# Notebook: editing a minibinder against a serine hydrolase

Target, a serine hydrolase (possibly one domain of it): MKQTIAMKQAAFEELMREHGFQYLGATTYDGSFIYQRTWHRTGEVAFYGPMESTYKIMAHISYGVPIIQLFEDGRALGTRDYSSPKRAINAIREILRCAGYEL
Starting design, an 84-residue minibinder: MTEEVLAQLEERLEELEELYEELKKANKDTIDTTLMKFQIKKSQHEKLVDFASKHSDDPEAVKAFEKAAEKVEELALKVYEAAR

Backbone model:
């Protein structure tokens, strides 16, 4: 069963709210809502002192296509699109687990 | 200690090698996620090398840390080529 653009948008926005993403604003080019969430922790290597990483995901959906940007300490690590909101949230979960966080 | 750092760097290299193997098995639904995971782990390895090198007063240790970084860069070329 295929989802329409409107169904994908509603599913995406529900998933953003469900997983604690914060509404940030709308894009200027199509008015789509941008969501953001940040994760931070101190120290993987205590031998040489604390090492810190802050991970941020900015996400929106454009014409039914979820788009995810990953940042580490303010540096963009990549932007990827996904075929559905469910696939996007599953990917976010995997990415965050890799960075040491649970969604 | 230098040996403890080198062991951590080797363990992280093994994680990166596992991600390369995962990438070779990836399909178009999972390849982008695998690449992002690789970038995260590579960045963490780079941070450890940078931190260890800046806080070591042993030139041979620094050379060993930088050689570990070269191994990761060689792997990254394979990863990016395979993902193209």

Every structure and every outcome below was computed by a structure prediction model; nothing was measured at the bench.

## Helix 2 and the N-terminus

Round 1 tested K47Y, in the binder's helix 2. The lysine hydrogen-bonded to the backbone of the target's E52 and to S53, and formed salt bridges with the target's E72 and D73. With tyrosine, the design is expected to be a weaker binder, so the template stayed as it was. Y47 kept only a packing contact with the target's M51. A likely reason is that tyrosine has no positive charge to offer the two acids.

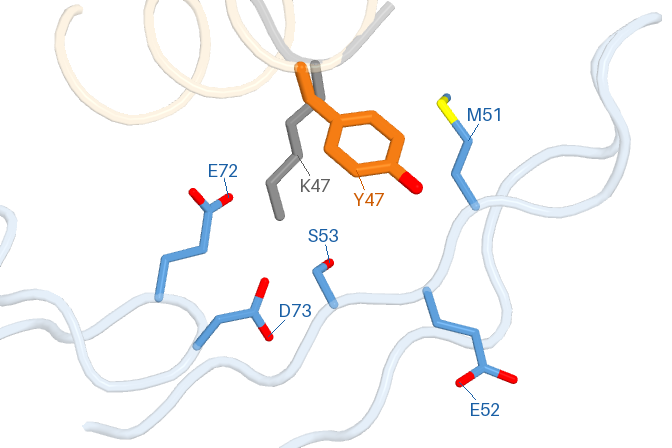
Close-up of K47Y with the target's M51, E52, S53, E72 and D73; the old side chain is gray, the new one orange and the target's residues blue. Throughout, dashed lines are the polar contacts of just the one model drawn; the discussion ignores those that don't recur across predictions.

Round 2 combined L35M + Q39N + I40E, all in helix 2. L35 and Q39 made only glancing contact with the target's R80 and L77. I40 was buried against the target's Y55, L70, I95, C98 and A99. The triple edit is predicted to bind far more weakly, and the template was kept. The model gave no reliable placement for the new side chains, so their contacts can't be read. Glutamate's charge probably suits that largely greasy patch badly, but the three edits were never separated.

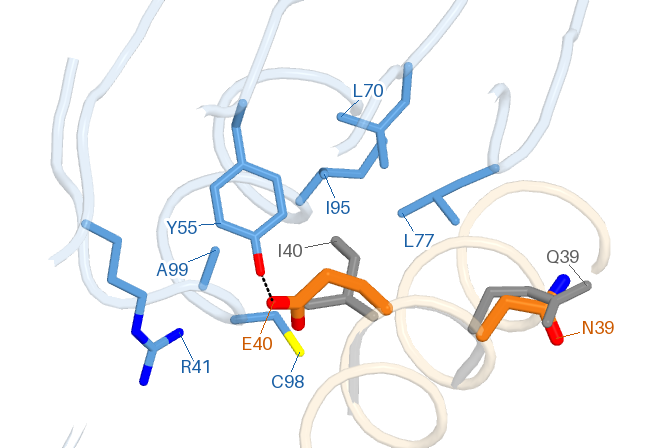
Close-up of I40E and Q39N with the target's R41, Y55, L70, L77, I95, C98 and A99.

Round 3 was M1P, in the loop at the binder's N-terminus, where M1 rested on the target's F47. The edit is predicted to bind more tightly, and P1 was carried forward in the template. The proline touched both F47 and Y48 of the target, and the binder's F51 gained a contact with the target's P50. Proline's compact, nonpolar ring may simply fit well beside these aromatic side chains.

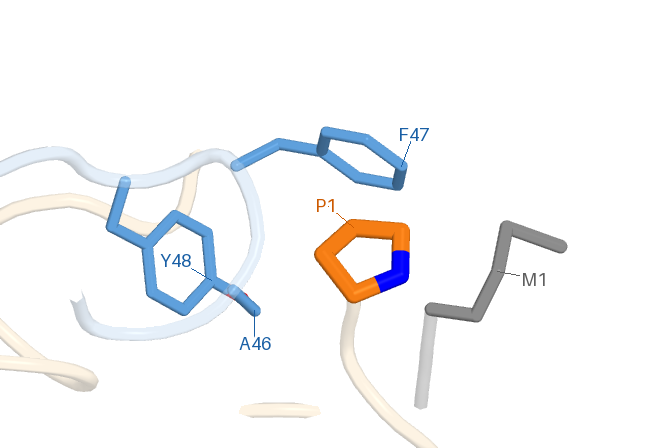
Close-up of M1P with the target's A46, F47 and Y48.

## The 27–29 loop and helix 3

Round 4 tried N27D, in the loop before helix 2. N27 had no steady contact with the target. The change is expected to leave binding about where it was, and it was not adopted. D27 did form a salt bridge with the target's R87, and the neighbouring K28 formed one with the target's D81. Elsewhere, K47 lost its hydrogen bond to the backbone of the target's E52, and E4 and S43 each lost a packing contact. These losses may have offset the new charge pairs.

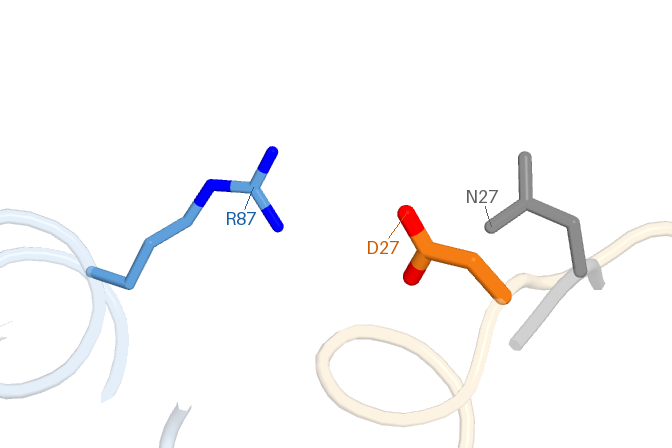
Close-up of N27D with the target's R87.

Round 5 was F65V, in helix 3, where F65 only grazed the target's Y48. The valine version is predicted to bind more weakly, so F65 remained. V65 had no steady contact with the target, and three contacts made by other binder residues (K47, F51 and A52) disappeared. Such a light contact doesn't explain the result by itself; the loss of bulk may have mattered indirectly.

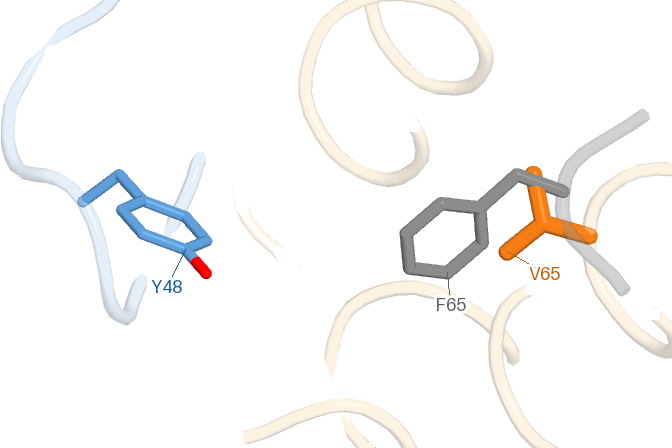
Close-up of F65V with the target's Y48.

Round 6 returned to the loop with D29E. D29 packed against the target's R87 and formed a salt bridge with it. No real change in binding is predicted, and D29 stayed. E29 kept the salt bridge but not the packing. Both side chains are acidic, which probably explains why the swap mattered so little.

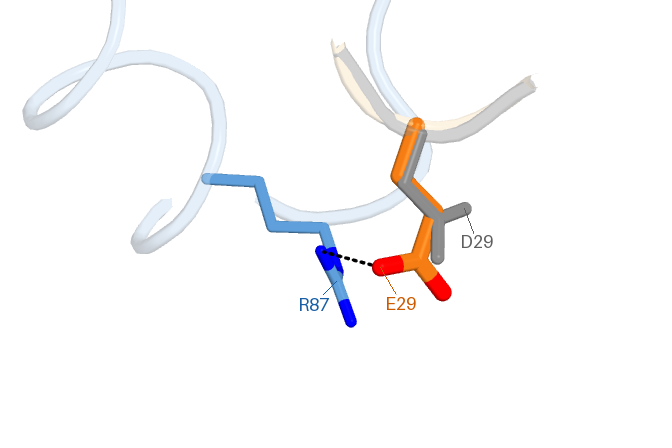
Close-up of D29E with the target's R87.

## Positions 44, 47 and 51 of helix 2

Round 7 tested K47M. In the current template, K47 packed on the target's M51 and E72, hydrogen-bonded to S53 and to the backbone of E52, and formed a salt bridge with D73. The methionine version is expected to be a much weaker binder, and it was dropped. M47 still packed on M51, S53 and E72, but the hydrogen bonds and the salt bridge were gone. As with tyrosine here, the missing positive charge is the likeliest cause.

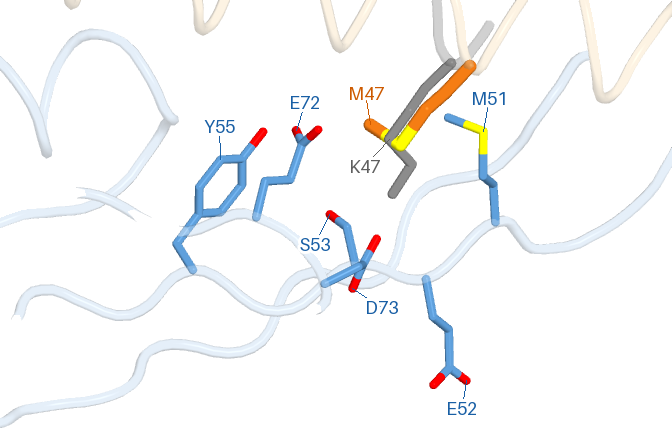
Close-up of K47M with the target's M51, E52, S53, Y55, E72 and D73.

Round 8 combined Q44R + K47R + F51Y. Q44 hydrogen-bonded to the target's Y55 and to the backbone of its A99, K47 held the contacts just described, and F51 packed on the target's V45, Y48, G49, P50 and M51. Together the edits are predicted to bind more weakly, and none was kept. R47 preserved the hydrogen bonds and paired with both E72 and D73. R44 kept its hydrogen bonds but sat near the target's R41, a like charge. Y51 touched fewer residues than F51 had. This round can't say which edit did the harm.

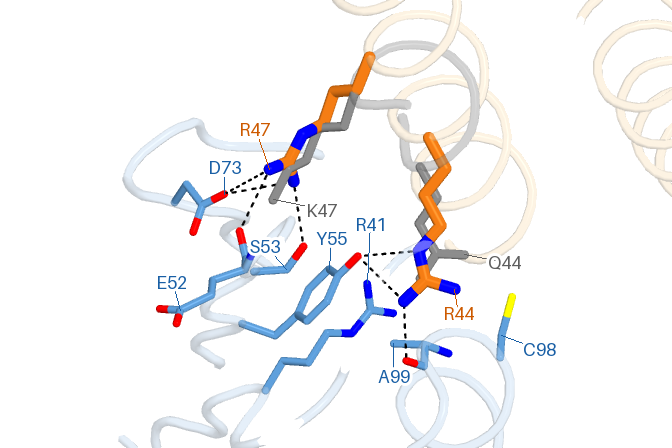
Close-up of K47R and Q44R with the target's R41, E52, S53, Y55, D73, C98 and A99.

Round 9 isolated position 44 with Q44V, replacing a glutamine that hydrogen-bonded to the target's Y55 and the backbone of A99. The result is expected to be a weaker binder, so Q44 stayed. V44 only brushed the target's R41, M51 and Y55, and F51 lost its contacts with P50 and M51. Valine can't replace the glutamine's hydrogen bonds, and it seems too small to make up for them by packing.

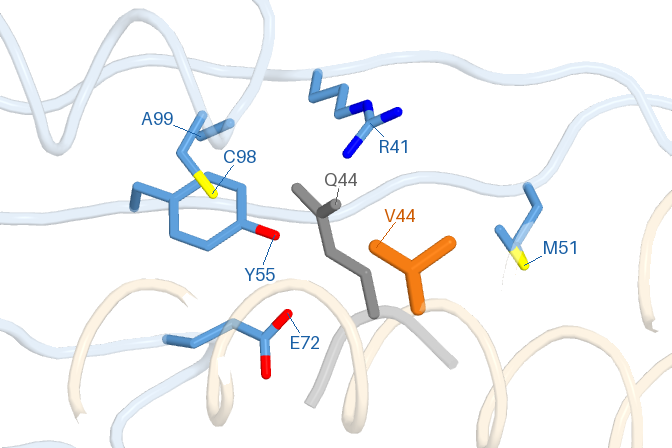
Close-up of Q44V with the target's R41, M51, Y55, E72, C98 and A99.

Round 10 combined E4A + K37E + F51Y. E4, in helix 1, packed on the target's A46; K37 packed on the target's C98 and formed a salt bridge with E94; F51 packed on its five target residues. The combination is predicted to bind more weakly, and the template was unchanged. The whole binder shifted on the target. A4 lost its contact, E37 faced E94 with a like charge, and Y51 just reached M51. Swapping attraction for repulsion at E94 may have hurt, though the edits can't be told apart.

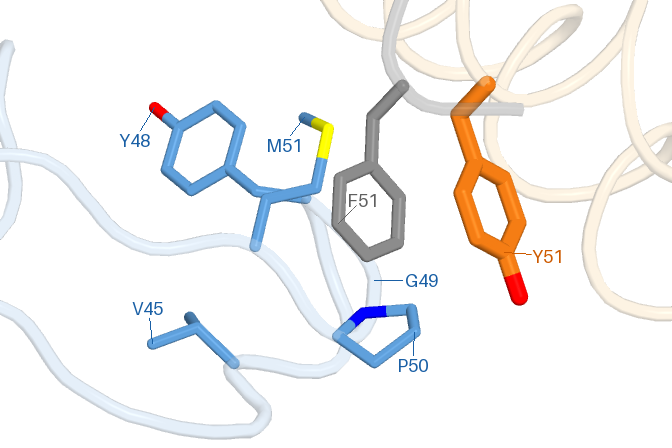
Close-up of F51Y with the target's V45, Y48, G49, P50 and M51.

Round 11 made F51Y alone, against the same five target residues. On its own, too, tyrosine is expected to give a weaker binder, and F51 was retained. Y51 gained a hydrogen bond to the backbone of the target's Y48, yet packed only on Y48 and G49. The added polar hydroxyl probably suits this mostly nonpolar surface less well than phenylalanine's plain ring.

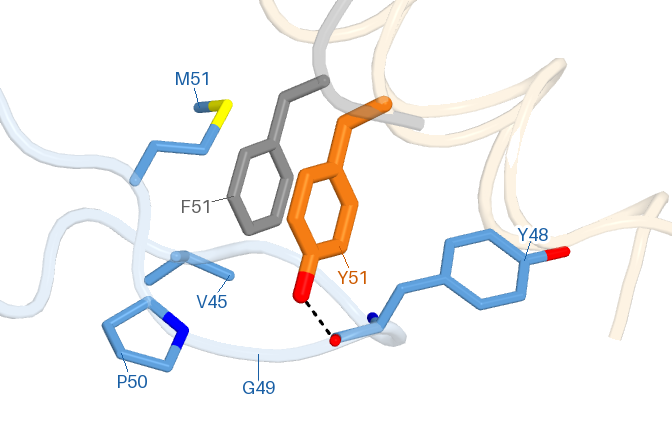
Close-up of F51Y, made alone, with the target's V45, Y48, G49, P50 and M51.

Round 12 combined K28R + Q39E + Q44W. K28, in the loop, had no steady contact with the target, Q39 packed on the target's L77, and Q44 made its two hydrogen bonds. The trio is predicted to bind more tightly, and all three edits entered the template. R28 still had no steady contact, and E39 only skimmed L77. W44 gave up the hydrogen bonds but packed on the target's R41, T42, G43, M51 and S53, while the binder's Q8 gained hydrogen bonds to the backbone of the target's E44 and A46. The tryptophan's broad contact is a plausible source of the gain, but no round isolated it.

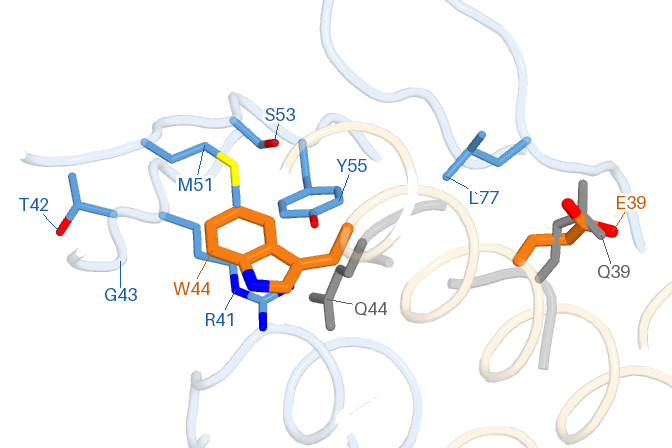
Close-up of Q44W and Q39E with the target's R41, T42, G43, M51, S53, Y55 and L77.

## Helix 2 and its surroundings

Round 13 was K37N. K37 packed on the target's E94 and C98 and formed a salt bridge with E94. The edit is expected to make little difference, and K37 stayed. N37 kept only the C98 contact. Losing the salt bridge also removed a charge that needed partners, which may be why the prediction hardly moved.

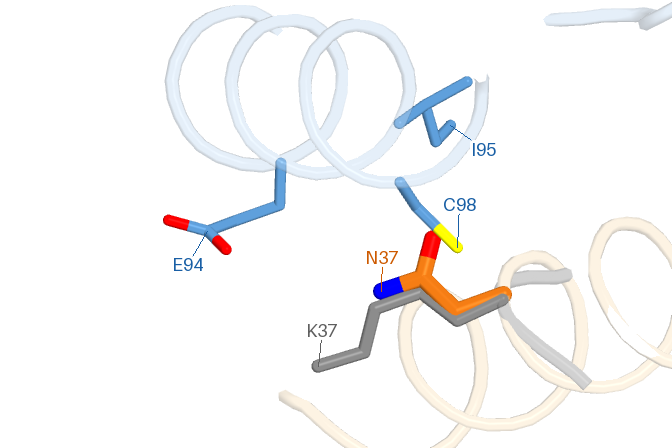
Close-up of K37N with the target's E94, I95 and C98.

Round 14 tried S56E, in the loop after helix 2, where S56 lightly touched the target's Y48. Predicted binding is essentially unchanged, and S56 was kept. E56 formed a hydrogen bond to Y48, but one added polar contact apparently counted for little.

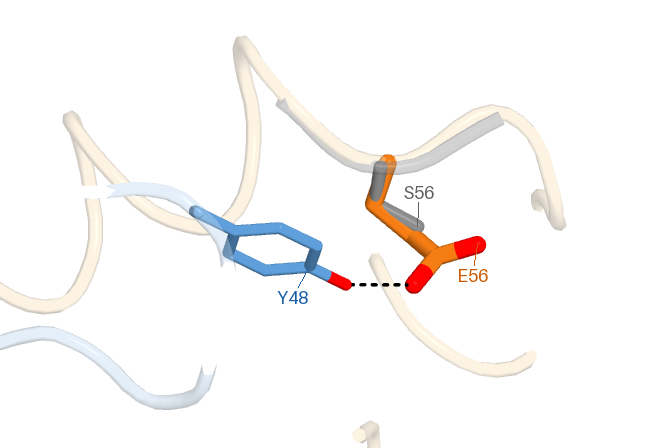
Close-up of S56E with the target's Y48.

Round 15 combined P1M + Q8E + W44R. P1 packed on the target's Y48, Q8 hydrogen-bonded to the backbone of E44 and A46, and W44 covered its five target residues. This version is predicted to bind more weakly, and the template held. M1 only grazed F47, and E8 had no steady contact. R44 hydrogen-bonded to Y55 and the backbone of A99 but again sat near R41. That like charge may have contributed; the three edits were not separated.

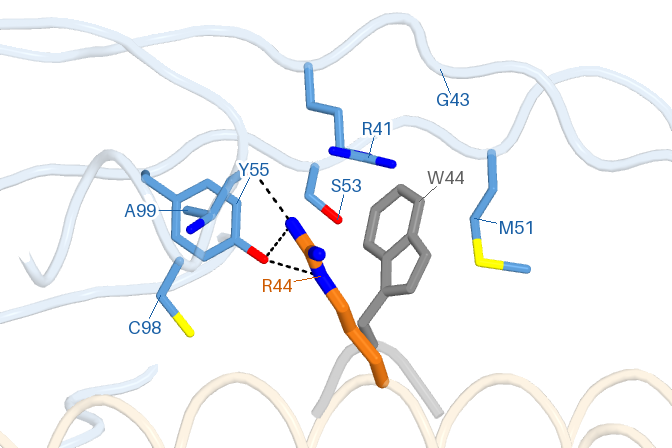
Close-up of W44R with the target's R41, G43, M51, S53, Y55, C98 and A99.

Round 16 was E4K, in helix 1, where E4 packed on the target's A46. Binding is expected to be about equal, and E4 remained. K4 touched both A46 and F47. With no charge pair on either side of the swap, the reversed charge probably had little to act on.

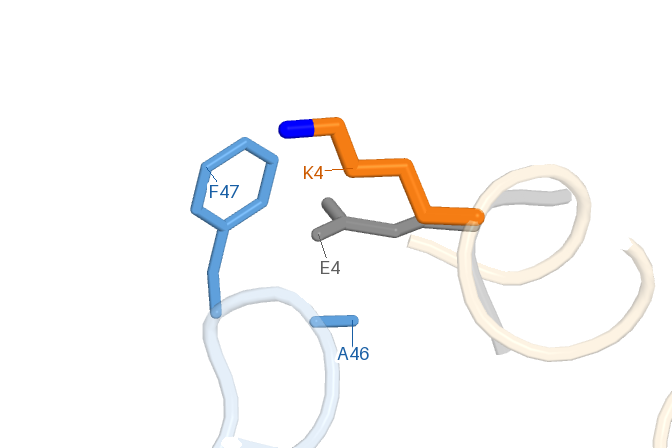
Close-up of E4K with the target's A46 and F47.

Round 17 combined P1M + T33D + W44E. P1 packed on Y48, T33 hydrogen-bonded to the target's Y82 and packed on A91 and E94, and W44 kept its broad contact. The trio is expected to be a far weaker binder, and it was rejected. M1 moved to F47, D33 paired with R80 while still bonding to Y82, and E44 formed a salt bridge with R41. Q8 lost both hydrogen bonds. The new charge pairs evidently didn't make up for what was lost, though no single edit can be blamed.

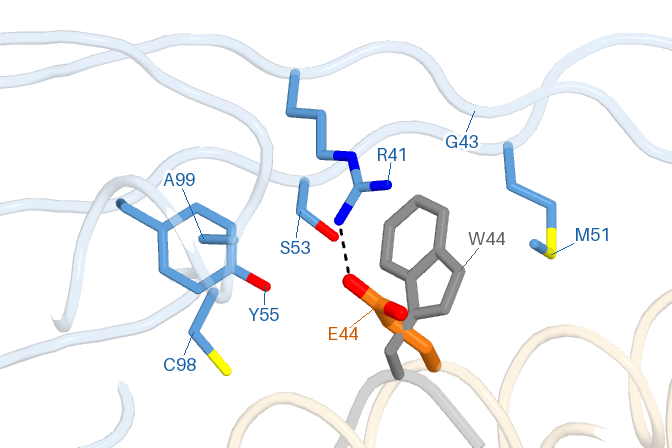
Close-up of W44E with the target's R41, G43, M51, S53, Y55, C98 and A99.

Round 18 tested E39F, at a helix 2 position that barely met the target's L77. The two versions are predicted to bind about equally well, and E39 stayed. F39 only grazed L77 and R80, so the larger ring found little surface to cover.

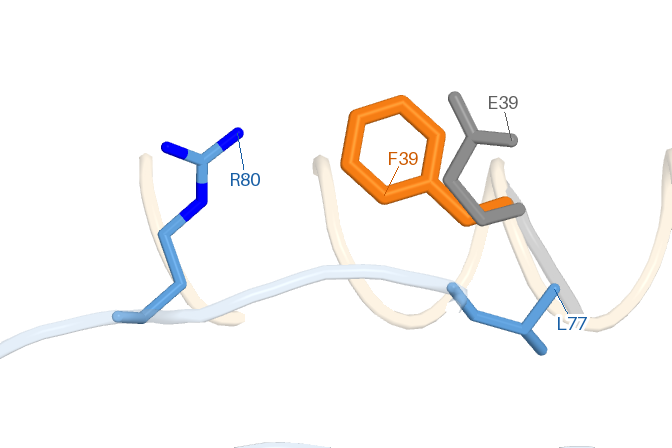
Close-up of E39F with the target's L77 and R80.

Round 19 combined T33D + M36W + W44E. T33 and W44 had the contacts given above, and M36 packed on the target's L70, G78, R80 and I95. The combination is predicted to bind more weakly, and the template stood. W36 kept all of M36's contacts and added a hydrogen bond to Y82. D33 now lay near E94, a like charge, and E44 paired with R41 without the tryptophan's packing. Those last two changes are the likelier culprits, but that remains a guess.

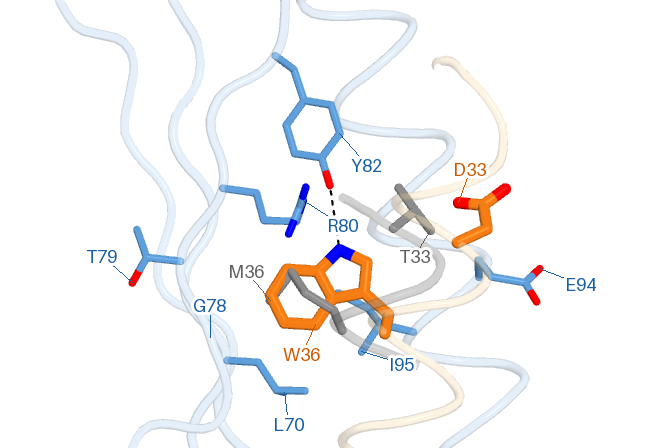
Close-up of M36W and T33D with the target's L70, G78, T79, R80, Y82, E94 and I95.

## The resulting design

The best design carries M1P + K28R + Q39E + Q44W, and is expected to be a much stronger binder than the starting design.

Final design: PTEEVLAQLEERLEELEELYEELKKANRDTIDTTLMKFEIKKSWHEKLVDFASKHSDDPEAVKAFEKAAEKVEELALKVYEAAR

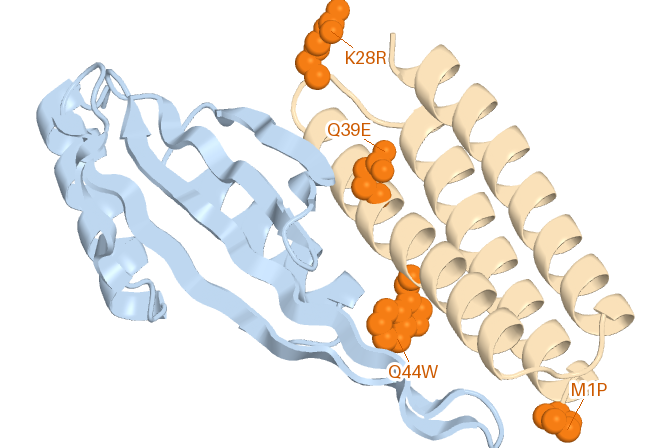
The whole final complex, with the target pale blue, the binder pale orange and the side chains that differ from the start as orange spheres.

## What this target wants from a binder

The predictions favor a helix 2 that carries most of the interface. Position 47 calls for a long, positively charged side chain facing the target's E72 and D73: lysine outdid both tyrosine and methionine when each was tried alone. Arginine kept those contacts, but was tested only alongside other edits.

Position 51 favors phenylalanine against V45, Y48, G49, P50 and M51; tyrosine was weaker alone and in both combinations. Position 40 sits in a largely greasy patch and is best left nonpolar, though its glutamate was tried only in a group. At position 44, a broad aromatic side chain over R41, T42, G43, M51 and S53 looks best. Valine was weaker than glutamine there, and arginine and glutamate appeared only in weaker combinations.

At the N-terminus, proline beat methionine when tested alone. F65 is worth keeping even though it barely meets the target.

Positions 4, 27, 29, 37, 39 and 56 tolerated the single edits tried, so they offer room for other needs. The things to avoid are trading away K47's charge, adding a hydroxyl at position 51, and counting on a new salt bridge or hydrogen bond to make up for lost packing.